# Mutations at a nanobody interface with a 2OG-Fe dioxygenase family protein

The target is a 2OG-Fe dioxygenase family protein from Pseudomonadota, and the binder is a nanobody; residues are numbered sequentially along each chain.

Target sequence: MTLSSLLPPLTPARELVQSLQDDGFAVVSAQDVAQIAHVDLNQLLNLTQFWEGLPRDPYLKDGGRYRFRRHSSFEVKGQSLAKVPHRAHWQSVDYNALHGGIERWFEPSQAELTSNPTWHALLLGLTHILDGVKQVNTWFIEAHQFRIDTTDGIGRPTPEGAHRDGVDFVAVFLINRVDVKGGETRIFSATGSTGLRFTLTEPWSLLLMNDEKMIHESTPIQPLGQYGYRDTLVLTFRSNGFQDSPNSSQQ

Starting nanobody: QVQLQESGGGLVQAGGSLRLSCTASGRSFSKRPVGWFRQAPGKEREFVATVSSDGSSTDYADSVKGRFTISRDNAKNTVYLQMNSLKPEDTAVYYCAAVARGATGSGGGFFYWGQGTQVTVSS

Predicted complex (target, then binder):
């Protein structure tokens, strides 16, 4: 392990609610993610196949060719999860200076993924944890599958830099990490000077954050050899509905 | 939320002793491992010592083993660094730091930092 490769401060599943309340974040092992979802770890690992063949992001404004993604949206009420009709991803410029203020229509997540019982169990397990933090039982979820590769010699997981997403909570899972260096996670208190750096390396390990309290980014990746990639799943959770363009009422 | 305040720094002659204190606000301090770090001018911050949340396990940098002792009193929300046999090389700003709640294993999650206290060891 290099001196720049810091291990994350893992939080056991039974401490997650309190850690989110006290610190604004928690890092969770893959085994404890499986425990939260009430599945076997192998069931989560079987979902990894759905990161193959992600289409290129057509909206990347920095001129890069390193980002591939799919998108889906869900509503949870209590223990009931429903996929909503496919929709644009929208953020205000206050939260995304690079791509804010436009509707971006990404290819949908594959139906085989979004109908998978393990996928449903994961989302329901996470919202159960978040119900304990925010004392609500309704969640609007955006799910983003990402591949960042090193086709350009460098890949940028967060081309917009350190940011918040304008949601209540963010979950970032590491899915794959193949032949890359970098991709260090950096998180900071939104109101103070505290911060932390670590690298997620275990497949299906999770960083869970209160987006109001934390600013986050990932550092660029570079190939260890000729080519590499880093796959992630990003879930955002809002209790007050999806983020929508001011003009969406014309639809 | 944890706020940390160091005290007990100052000027001391080589061979002398100082005791640093780190006092915390916050209910979860007793749940967090705590460490001492130091930074001399023009050098990188270096690890000095750490103590587990219940005080049962300690670790030290090689440069201070046998001279420094870390301890904690969870009833007072305070961690101490007893520094004996001080050398001019120990001159630095000393920082205490606390790990994120619930963290276990070898992860270095020192998330909360104090503002530091100056220790100067004269020859």
């Amino acid at each position: 392990m290099t001196l720049s490769s810091l291990l994350p401060p893992l939080t056991p599943a039974r401490e997650l609610v309190q850690s989110l309340q006290d610190d604004g974040f928690a890092v969770v092992s893959a085994q404890d993610v499986a425990q939260i979802a009430h599945v076997d770890l192998n069931q989560l690992l079987n979902l990894t196949q759905f990161w193959e063949g992600l289409p290129r992001d057509p909206y990347l404004k920095d001129g890069g060719r390193y980002r591939f993604r799919r998108h889906s949206s869900f509503e949870v009420k209590g223990q009931s999860l429903a996929k909503v009709p496919h929709r644009a991803h929208w953020q205000s410029v206050d939260y995304n200076a690079l791509h804010g203020g436009i509707e971006r229509w990404f290819e949908p997540s594959q139906a085989e993924l979004t109908s998978n019982p393990t996928w449903h169990a994961l989302l329901l397990g996470l919202t159960h944890i978040l119900d304990g933090v925010k004392q609500v039982n309704t969640w609007f979820i955006e799910a983003h599958q990402f591949r960042i590769d090193t086709t350009d010699g460098i890949g940028r997981p967060t081309p917009e830099g350190a940011h918040r997403d304008g949601v209540d909570f963010v979950a970032v899972f590491l899915i794959n990490r193949v032949d890359v260096k970098g991709g260090e996670t950096r998180i900071f208190s939104a109101t103070g000077s505290t911060g932390l750096r670590f690298t997620l390396t275990e497949p299906w390990s999770l960083l869970l954050m209160n987006d109001e309290k934390m600013i986050h980014e990932s550092t660029p990746i570079q190939p260890l050899g000729q080519y590499g990639y880093r796959d992630t799943l990003v879930l955002t959770f809002r209790s007050n509905g999806f983020q929508d363009s001011p003009n969406s009422s014309q639809q | 939320q944890v706020q940390l305040q160091e005290s007990g720094g100052g000027l001391v002659q080589a061979g002398g002793s100082l005791r640093l204190s780190c006092t915390a606000s916050g209910r979860s301090f007793s749940k967090r491992p705590v460490g001492w770090f130091r930074q001399a001018p023009g050098k990188e911050r270096e690890f000095v010592a750490t103590v587990s949340s219940d005080g049962s396990s300690t670790d030290y940098a090689d440069s201070v083993k046998g001279r420094f002792t870390i301890s904690r009193d969870n009833a007072k929300n305070t961690v101490y660094l007893q520094m004996n046999s001080l050398k001019p090389e120990d001159t630095a700003v000393y920082y205490c730091a606390a790990v994120a709640r619930g963290a276990t294993g070898s992860g270095g999650g020192f998330f909360y930092w104090g503002q530091g206290t100056q220790v100067t060891v004269s020859s």

Nothing here was measured in a laboratory: the structures are modelled, and each effect is called from how a structure prediction model scores the interface.

## 1. p.Arg101Leu + p.Ser106Phe

Both mutations fall in CDR3 of the starting nanobody, the first parent. The mutant ranks level with it, so the pair is predicted to be harmless but is not carried forward. In the parent, Arg101 forms salt bridges with target Glu15 and Asp22, packs against Gln18 and Asp22, and makes backbone hydrogen bonds to Ser19 and Asp23. Leu101 loses the charge pairing but keeps the backbone bond to Asp23, gains one to Thr11, and packs on Gln18 and Ser19. Leucine's nonpolar bulk may partly make up for the missing charge. Ser106 has only a slight contact with target Leu7, and Phe106 settles on nothing. Elsewhere, binder Lys31 and Tyr112 gain hydrogen bonds to Gln18 and to the backbone of Asp22.

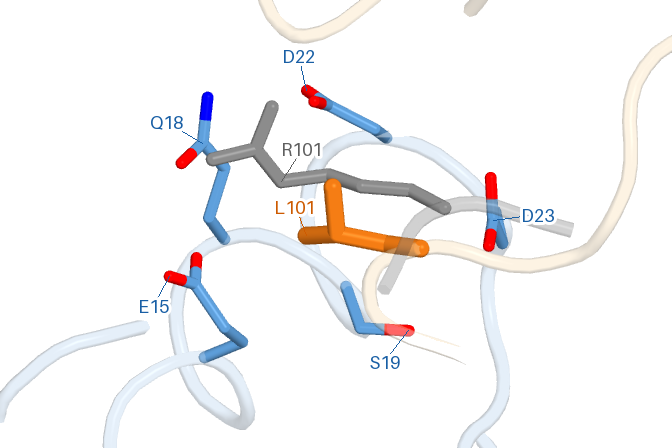
Close-up of p.Arg101Leu, with the old side chain in gray, the new one in orange and target residues Glu15, Gln18, Ser19, Asp22 and Asp23 in blue. The close-ups each come from a single predicted structure, whose polar contacts are dashed; only those that persist from model to model count as bonds in the text.

## 2. p.Ala100Pro + p.Phe111Tyr

Two more CDR3 positions change here, again on the starting nanobody. The modelled interface improves greatly, and this mutant becomes the parent. Ala100 packs on target Phe25 alone, whereas Pro100 reaches both Pro9 and Phe25. Tyr111 keeps the packing of Phe111 on Phe25, Thr194, Gly195 and Leu196, gives up Met214, and adds a hydrogen bond to Thr194. Proline's larger nonpolar surface probably suits Pro9 and Phe25, although the pair does not show how the gain divides between the two mutations.

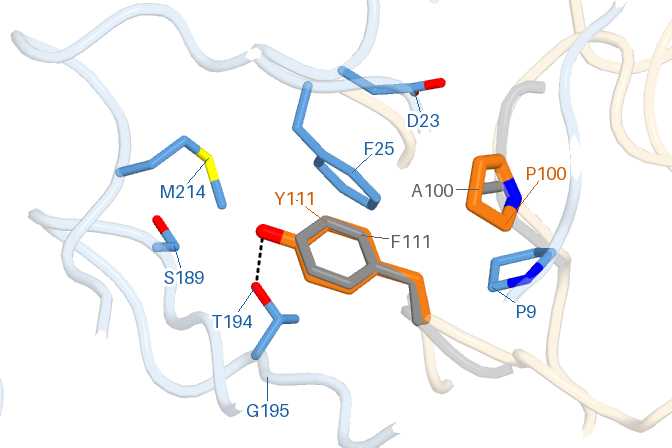
Close-up of p.Ala100Pro and p.Phe111Tyr near target residues Pro9, Asp23, Phe25, Ser189, Thr194, Gly195 and Met214.

## 3. p.Gly109Arg + p.Tyr112Thr

This mutant alters the end of CDR3, at Gly109 and Tyr112. It is expected to be a much weaker binder, and the parent stands. Gly109 lies lightly against target Pro9 and Leu196, while Tyr112 hydrogen-bonds to Asp23 and packs on it. The model cannot place the mutant reliably, so no new contacts can be read. Threonine lacks tyrosine's aromatic ring, which may cost the packing on Asp23, but the bulky, charged Arg109 could equally be at fault.

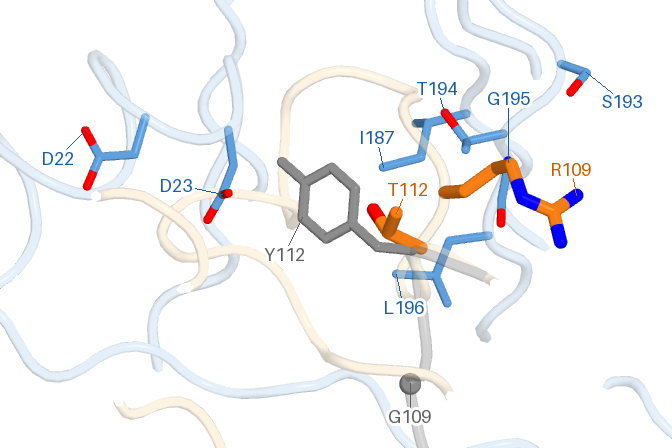
Close-up of p.Gly109Arg and p.Tyr112Thr, the mutant laid onto the parent's pose, with target residues Asp22, Asp23, Thr194 and Leu196 among those drawn.

## 4. p.Ala103Leu + p.Gly108Glu

Here a small CDR3 residue gains bulk and a nearby glycine gains a negative charge. Computed binding goes down sharply, and neither mutation is kept. In the parent, Ala103 packs on target Pro9, and Gly108 has no lasting contact. The mutant's placement is too uncertain to show what replaces them. Leucine may be too large for the space alanine occupies beside Pro9, but the glutamate was introduced at the same time and its share is unknown.

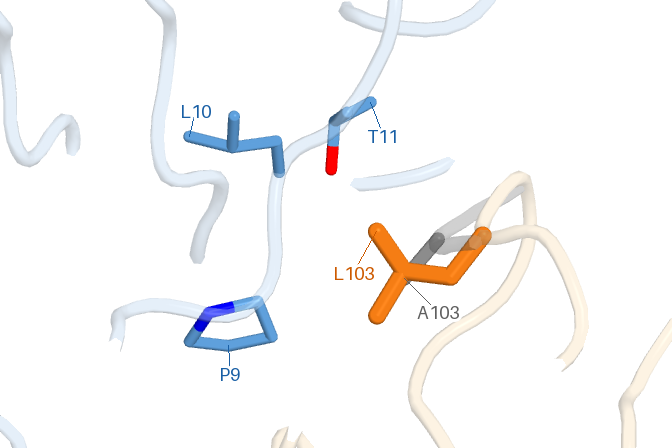
Close-up of p.Ala103Leu near target residues Pro9, Leu10 and Thr11.

## 5. p.Arg32Phe + p.Gly107Phe

One mutation lies in CDR1 and the other in CDR3, and both introduce phenylalanine. The mutant ranks far lower than the parent, which is retained. Arg32 forms a salt bridge with target Asp23; Gly107 touches nothing steadily. No dependable pose emerges for either phenylalanine. Losing the positive charge opposite Asp23 is a likely contributor, though a large aromatic residue at 107 may also disturb the loop.

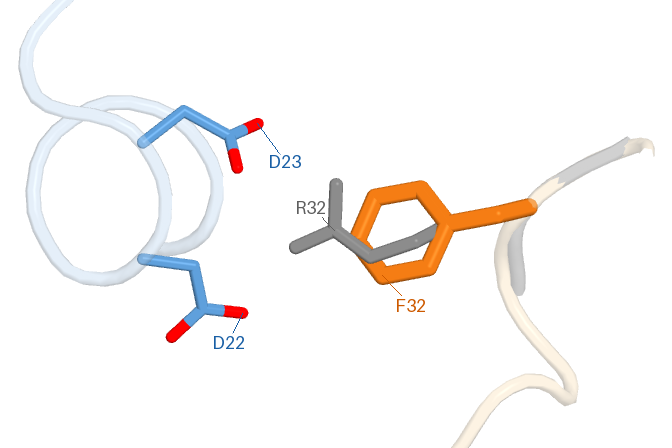
Close-up of p.Arg32Phe, the mutant laid onto the parent's pose, with target residues Asp22 and Asp23.

## 6. p.Val99Thr + p.Gly107Ser

Both of these CDR3 mutations introduce small hydroxyl-bearing side chains. Together they are predicted to be helpful, and the mutant becomes the parent, now with Thr99 and Ser107 alongside Pro100 and Tyr111. Neither position holds a lasting contact with the target before or after the change. The contacts therefore do not explain the improvement; an effect on the loop itself is possible, but the model does not demonstrate one.

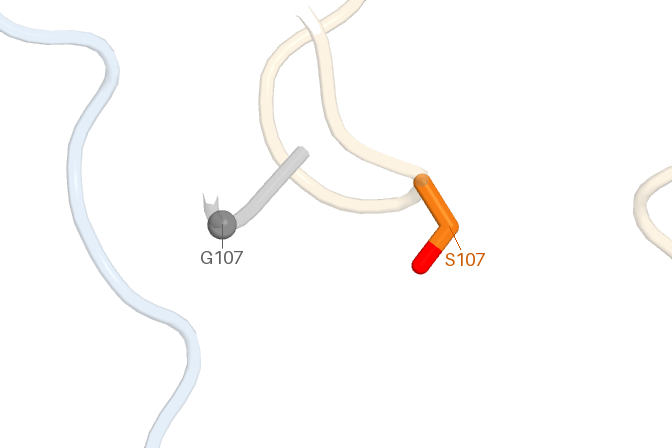
Close-up of p.Gly107Ser, the old binder laid onto the new pose, with no target residue close enough to be drawn.

## 7. p.Arg32Thr + p.Tyr112Phe

Arg32 in CDR1 becomes a short polar residue, and Tyr112 in CDR3 loses only its hydroxyl. The modelled interface deteriorates severely, leaving the parent in place. The parent's Arg32 pairs with target Asp23, and Tyr112 both hydrogen-bonds to that aspartate and packs on it. With no trustworthy pose for the mutant, its contacts remain unknown. Both mutations remove polar groups that engage Asp23, and this shared loss is the simplest explanation.

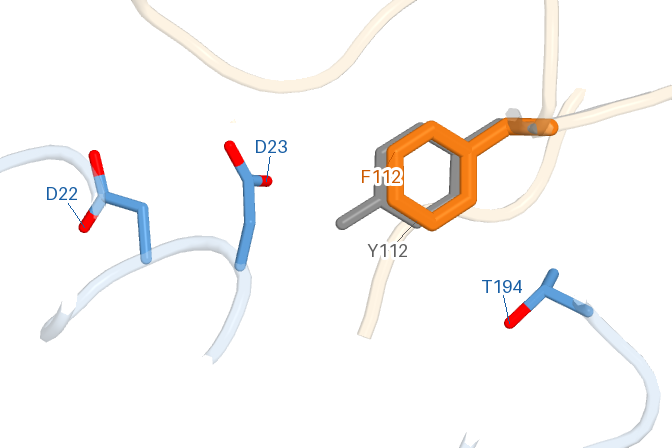
Close-up of p.Tyr112Phe, the mutant laid onto the parent's pose, with target residues Asp22, Asp23 and Thr194.

## 8. p.Arg101Gly + p.Gly102Gln

Within CDR3, the side chain at 101 is removed and one is added at 102. Computed binding falls a long way, and the parent keeps its place. Arg101 had salt bridges to target Glu15 and Asp22, packing on Gln18 and backbone hydrogen bonds to Ser19 and Asp23; Gly101 retains only the bond to Asp23. Gln102 trades slight contact with Leu10 and Pro12 for packing on Glu15. Glycine has no side chain with which to cover this helix, which may account for much of the loss, though Gln102 could contribute.

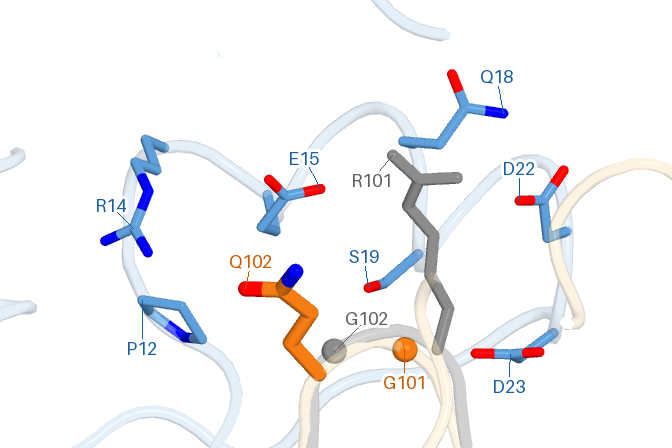
Close-up of p.Arg101Gly and p.Gly102Gln, with target residues Glu15, Gln18, Ser19, Asp22 and Asp23 among those drawn.

## 9. p.Gly105Pro + p.Tyr111Leu

This CDR3 pair puts proline in the loop and replaces the tyrosine gained earlier. The mutant ranks higher than the parent and takes over that role, carrying Pro105 and Leu111 forward. Leu111 gives up Tyr111's hydrogen bond to, and packing on, target Thr194, but still packs on Phe25, Gly195 and Leu196 and adds Asp23. Pro105 touches nothing steadily itself. Nearby, Ser106 now packs on Leu7, Ser107 hydrogen-bonds to the Leu7 backbone, and Gly108 pairs with it backbone to backbone. Proline's rigidity may help hold the loop there, but the two mutations are not separated.

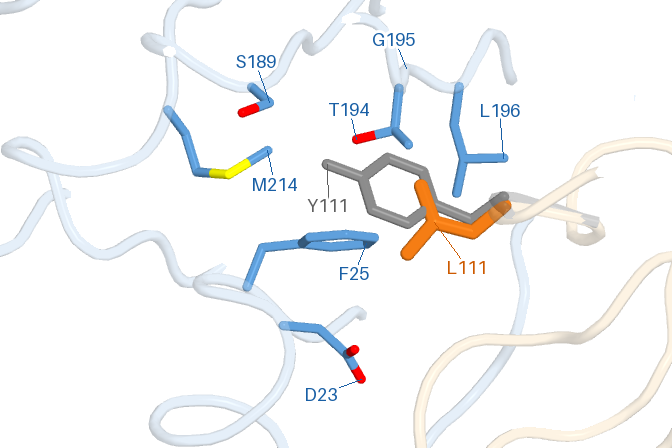
Close-up of p.Tyr111Leu near target residues Asp23, Phe25, Ser189, Thr194, Gly195, Leu196 and Met214.

## 10. p.Ser28Leu + p.Phe110Leu

Leucine enters both CDR1 and CDR3. The result is expected to be a far weaker binder, so the parent is unchanged. Ser28 grazes target Asp22, and Leu28 packs on it more fully; position 110 keeps a slight contact with Leu196. Leu111 also loses its packing on Gly195. A nonpolar side chain is a poor partner for charged Asp22, but these modest changes do not fully explain so large a drop.

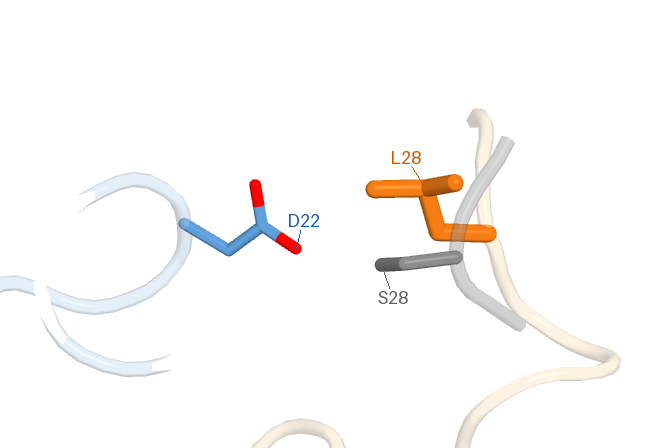
Close-up of p.Ser28Leu near target residue Asp22.

## 11. p.Thr104Tyr + p.Leu111Val

In CDR3, Thr104 grows and Leu111 shrinks. These mutations are predicted to be very harmful together, and the parent is kept. Thr104 pairs backbone to backbone with target Leu10, and its side chain also hydrogen-bonds to that residue's backbone. Tyr104 keeps the backbone pairing, packs on Leu10, Thr11 and Pro12, and bonds to Asp32. Val111, however, packs only on Leu196, and Ser106 loses its contacts with Leu7 and Pro8. Valine's smaller size probably leaves Phe25 less well covered, though Tyr104 may also disturb the loop.

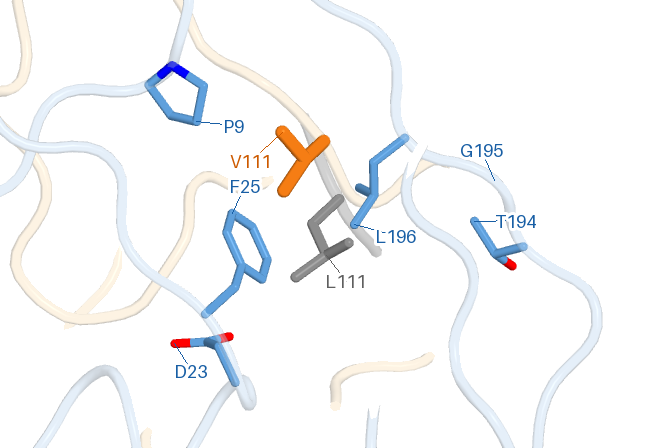
Close-up of p.Leu111Val near target residues Pro9, Asp23, Phe25, Thr194, Gly195 and Leu196.

## 12. p.Ser107Gln + p.Tyr112Pro

The CDR3 mutations now lengthen one polar side chain and replace an aromatic residue with proline. The mutant ranks far below the parent and is set aside. Ser107's hydrogen bond to the target Leu7 backbone disappears, as do Tyr112's bond to Asp23 and its packing on Asp23 and Thr194. The contacts of Ser106 and Gly108 with the Leu7–Pro8 stretch go too. Proline offers neither tyrosine's hydroxyl nor its ring, a likely part of the loss, but Gln107 cannot be excluded.

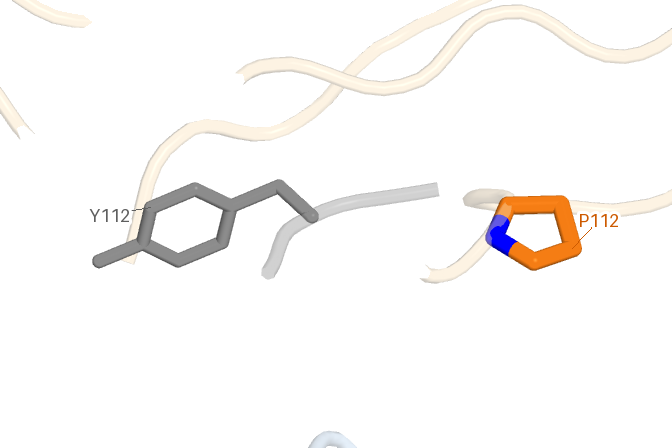
Close-up of p.Tyr112Pro, the old binder laid onto the new pose, with no target residue close enough to be drawn.

## 13. p.Arg101Ile + p.Gly108Gln

Arg101 is replaced by a branched nonpolar residue, while Gly108 gains a polar side chain. Computed binding is essentially unchanged, and the parent is retained. Ile101 loses the salt bridges to target Glu15 and Asp22 but packs on Glu15, Gln18, Ser19 and Asp22, with backbone hydrogen bonds to Thr11 and Asp23. Binder Lys31 gains a salt bridge to Glu15 and a hydrogen bond to Gln18. These gains may offset the weakened contacts of residues 106 to 108 with Leu7 and Pro8.

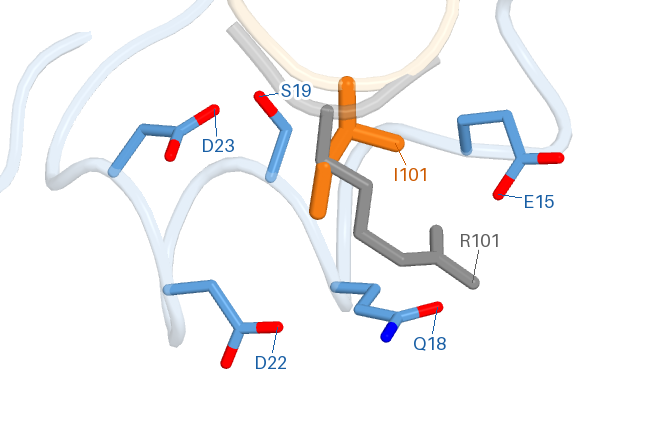
Close-up of p.Arg101Ile near target residues Glu15, Gln18, Ser19, Asp22 and Asp23.

## 14. p.Thr104His + p.Leu111Phe

Both CDR3 mutations introduce aromatic rings, and position 111 returns to its starting residue. The modelled interface becomes much worse, so the parent remains. His104 loses both kinds of hydrogen bond to target Leu10. Phe111 drops Asp23 but packs on Phe25, Thr194, Gly195, Leu196 and Met214. Arg101 loses its backbone bond to Ser19, and Ser106 its contacts with Leu7. Since Phe111 is well packed, the broken link to Leu10 is the more apparent weakness, though not a proven cause.

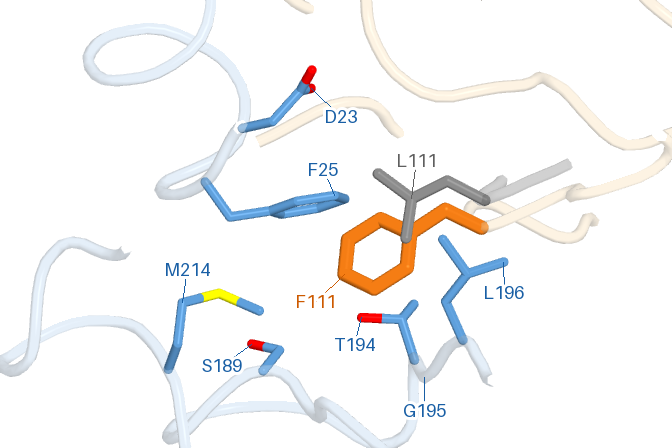
Close-up of p.Leu111Phe, with target residues Asp23, Phe25, Thr194, Gly195, Leu196 and Met214 among those drawn.

## 15. p.Ser106Arg + p.Leu111Trp

Two small or medium CDR3 residues become large ones. The pair is expected to bind far more weakly, and the parent stands. Arg106 packs on target Leu7, Pro8 and Leu10 but keeps only the hydrogen bond to the Pro8 backbone. Trp111 spreads over Phe25, Ile187, Phe188, Ser189, Thr194, Gly195, Leu196 and Met214. Meanwhile, Arg101 loses packing on Asp22, and Tyr112 on Thr194. Added bulk may push neighboring residues out of place, so wider contact does not mean a better interface.

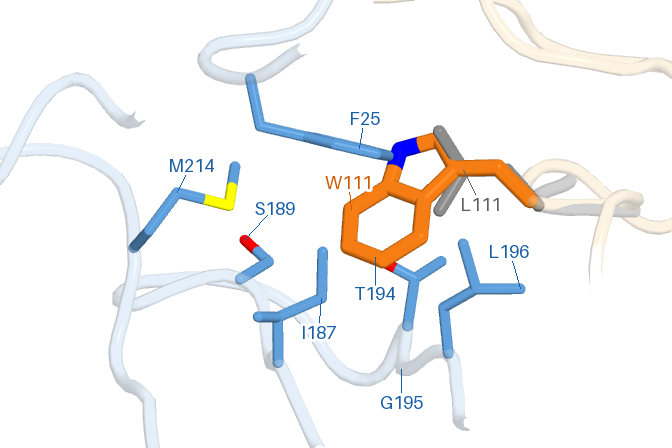
Close-up of p.Leu111Trp near target residues Phe25, Ile187, Ser189, Thr194, Gly195, Leu196 and Met214.

## 16. p.Gly108Glu + p.Leu111Asn

This CDR3 mutant places an acid at 108 and a polar amide at 111. It ranks far lower, and the parent is kept. Glu108 loses the backbone pairing with target Leu7, and Asn111 packs only on Leu196, abandoning Asp23, Phe25 and Gly195. The side-chain hydrogen bonds from Thr104 to Leu10 and from Ser106 to Leu7 are also lost. Short, polar asparagine is probably a poor match for the nonpolar surface of Phe25, but Glu108 may share responsibility.

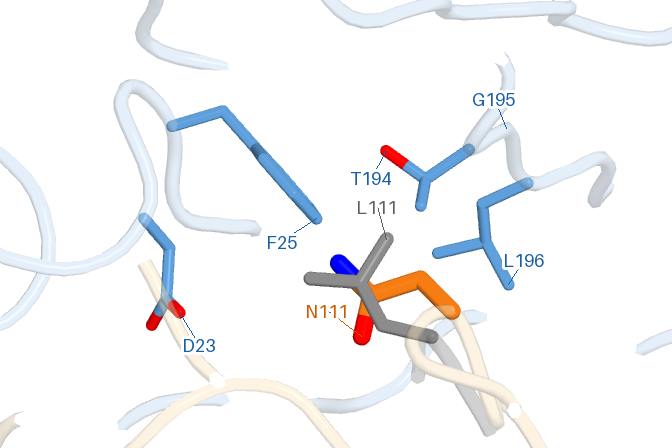
Close-up of p.Leu111Asn near target residues Asp23, Phe25, Thr194, Gly195 and Leu196.

## The final design

The best-ranked design is the parent from mutant 9. It carries p.Val99Thr, p.Ala100Pro, p.Gly105Pro, p.Gly107Ser and p.Phe111Leu, and its modelled interface is far better than that of the starting nanobody.

Final nanobody: QVQLQESGGGLVQAGGSLRLSCTASGRSFSKRPVGWFRQAPGKEREFVATVSSDGSSTDYADSVKGRFTISRDNAKNTVYLQMNSLKPEDTAVYYCAATPRGATPSSGGFLYWGQGTQVTVSS

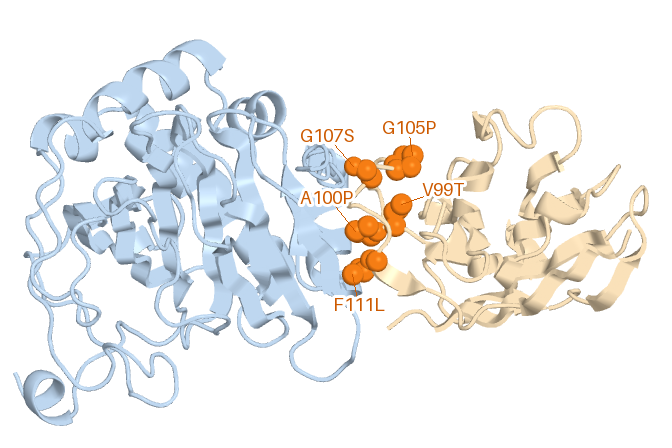
The whole final complex, with the target in pale blue, the binder in pale orange and the side chains that differ from the start as orange spheres.

## What this target wants from a binder

The predictions favor a CDR3 that lies along the target's Leu7–Leu10 loop and reaches Phe25 and Leu196, with polar anchors at Asp23. For those anchors, they favor arginine at 32 and tyrosine at 112: every replacement tried at either position ranks far lower, though always alongside another mutation.

Position 111 favors a medium-sized nonpolar side chain. Leucine is in the best design, while valine, phenylalanine, tryptophan and asparagine all fare much worse in their pairs. Tyrosine served well in an earlier parent, so the preference is not absolute. Proline at 100 suits Pro9 and Phe25, and alanine at 103 is the safer choice beside Pro9.

At 101, the side chain seems to need substance more than charge. Arginine makes salt bridges, yet leucine and isoleucine rank level with it in their pairs, whereas glycine, tested with Gln102, does not. Threonine at 104 is favored for its bonds to Leu10; tyrosine and histidine both accompany large losses.

Small residues at 106 to 108 allow close contact with Leu7 and Pro8. That contact looks useful rather than essential, since Gln108 weakens it without a net loss when paired with Ile101. Glutamate at 108 is best avoided, as both mutants containing it fall sharply. Thr99 and Pro105 belong to improved designs without touching the target, so their individual value remains open.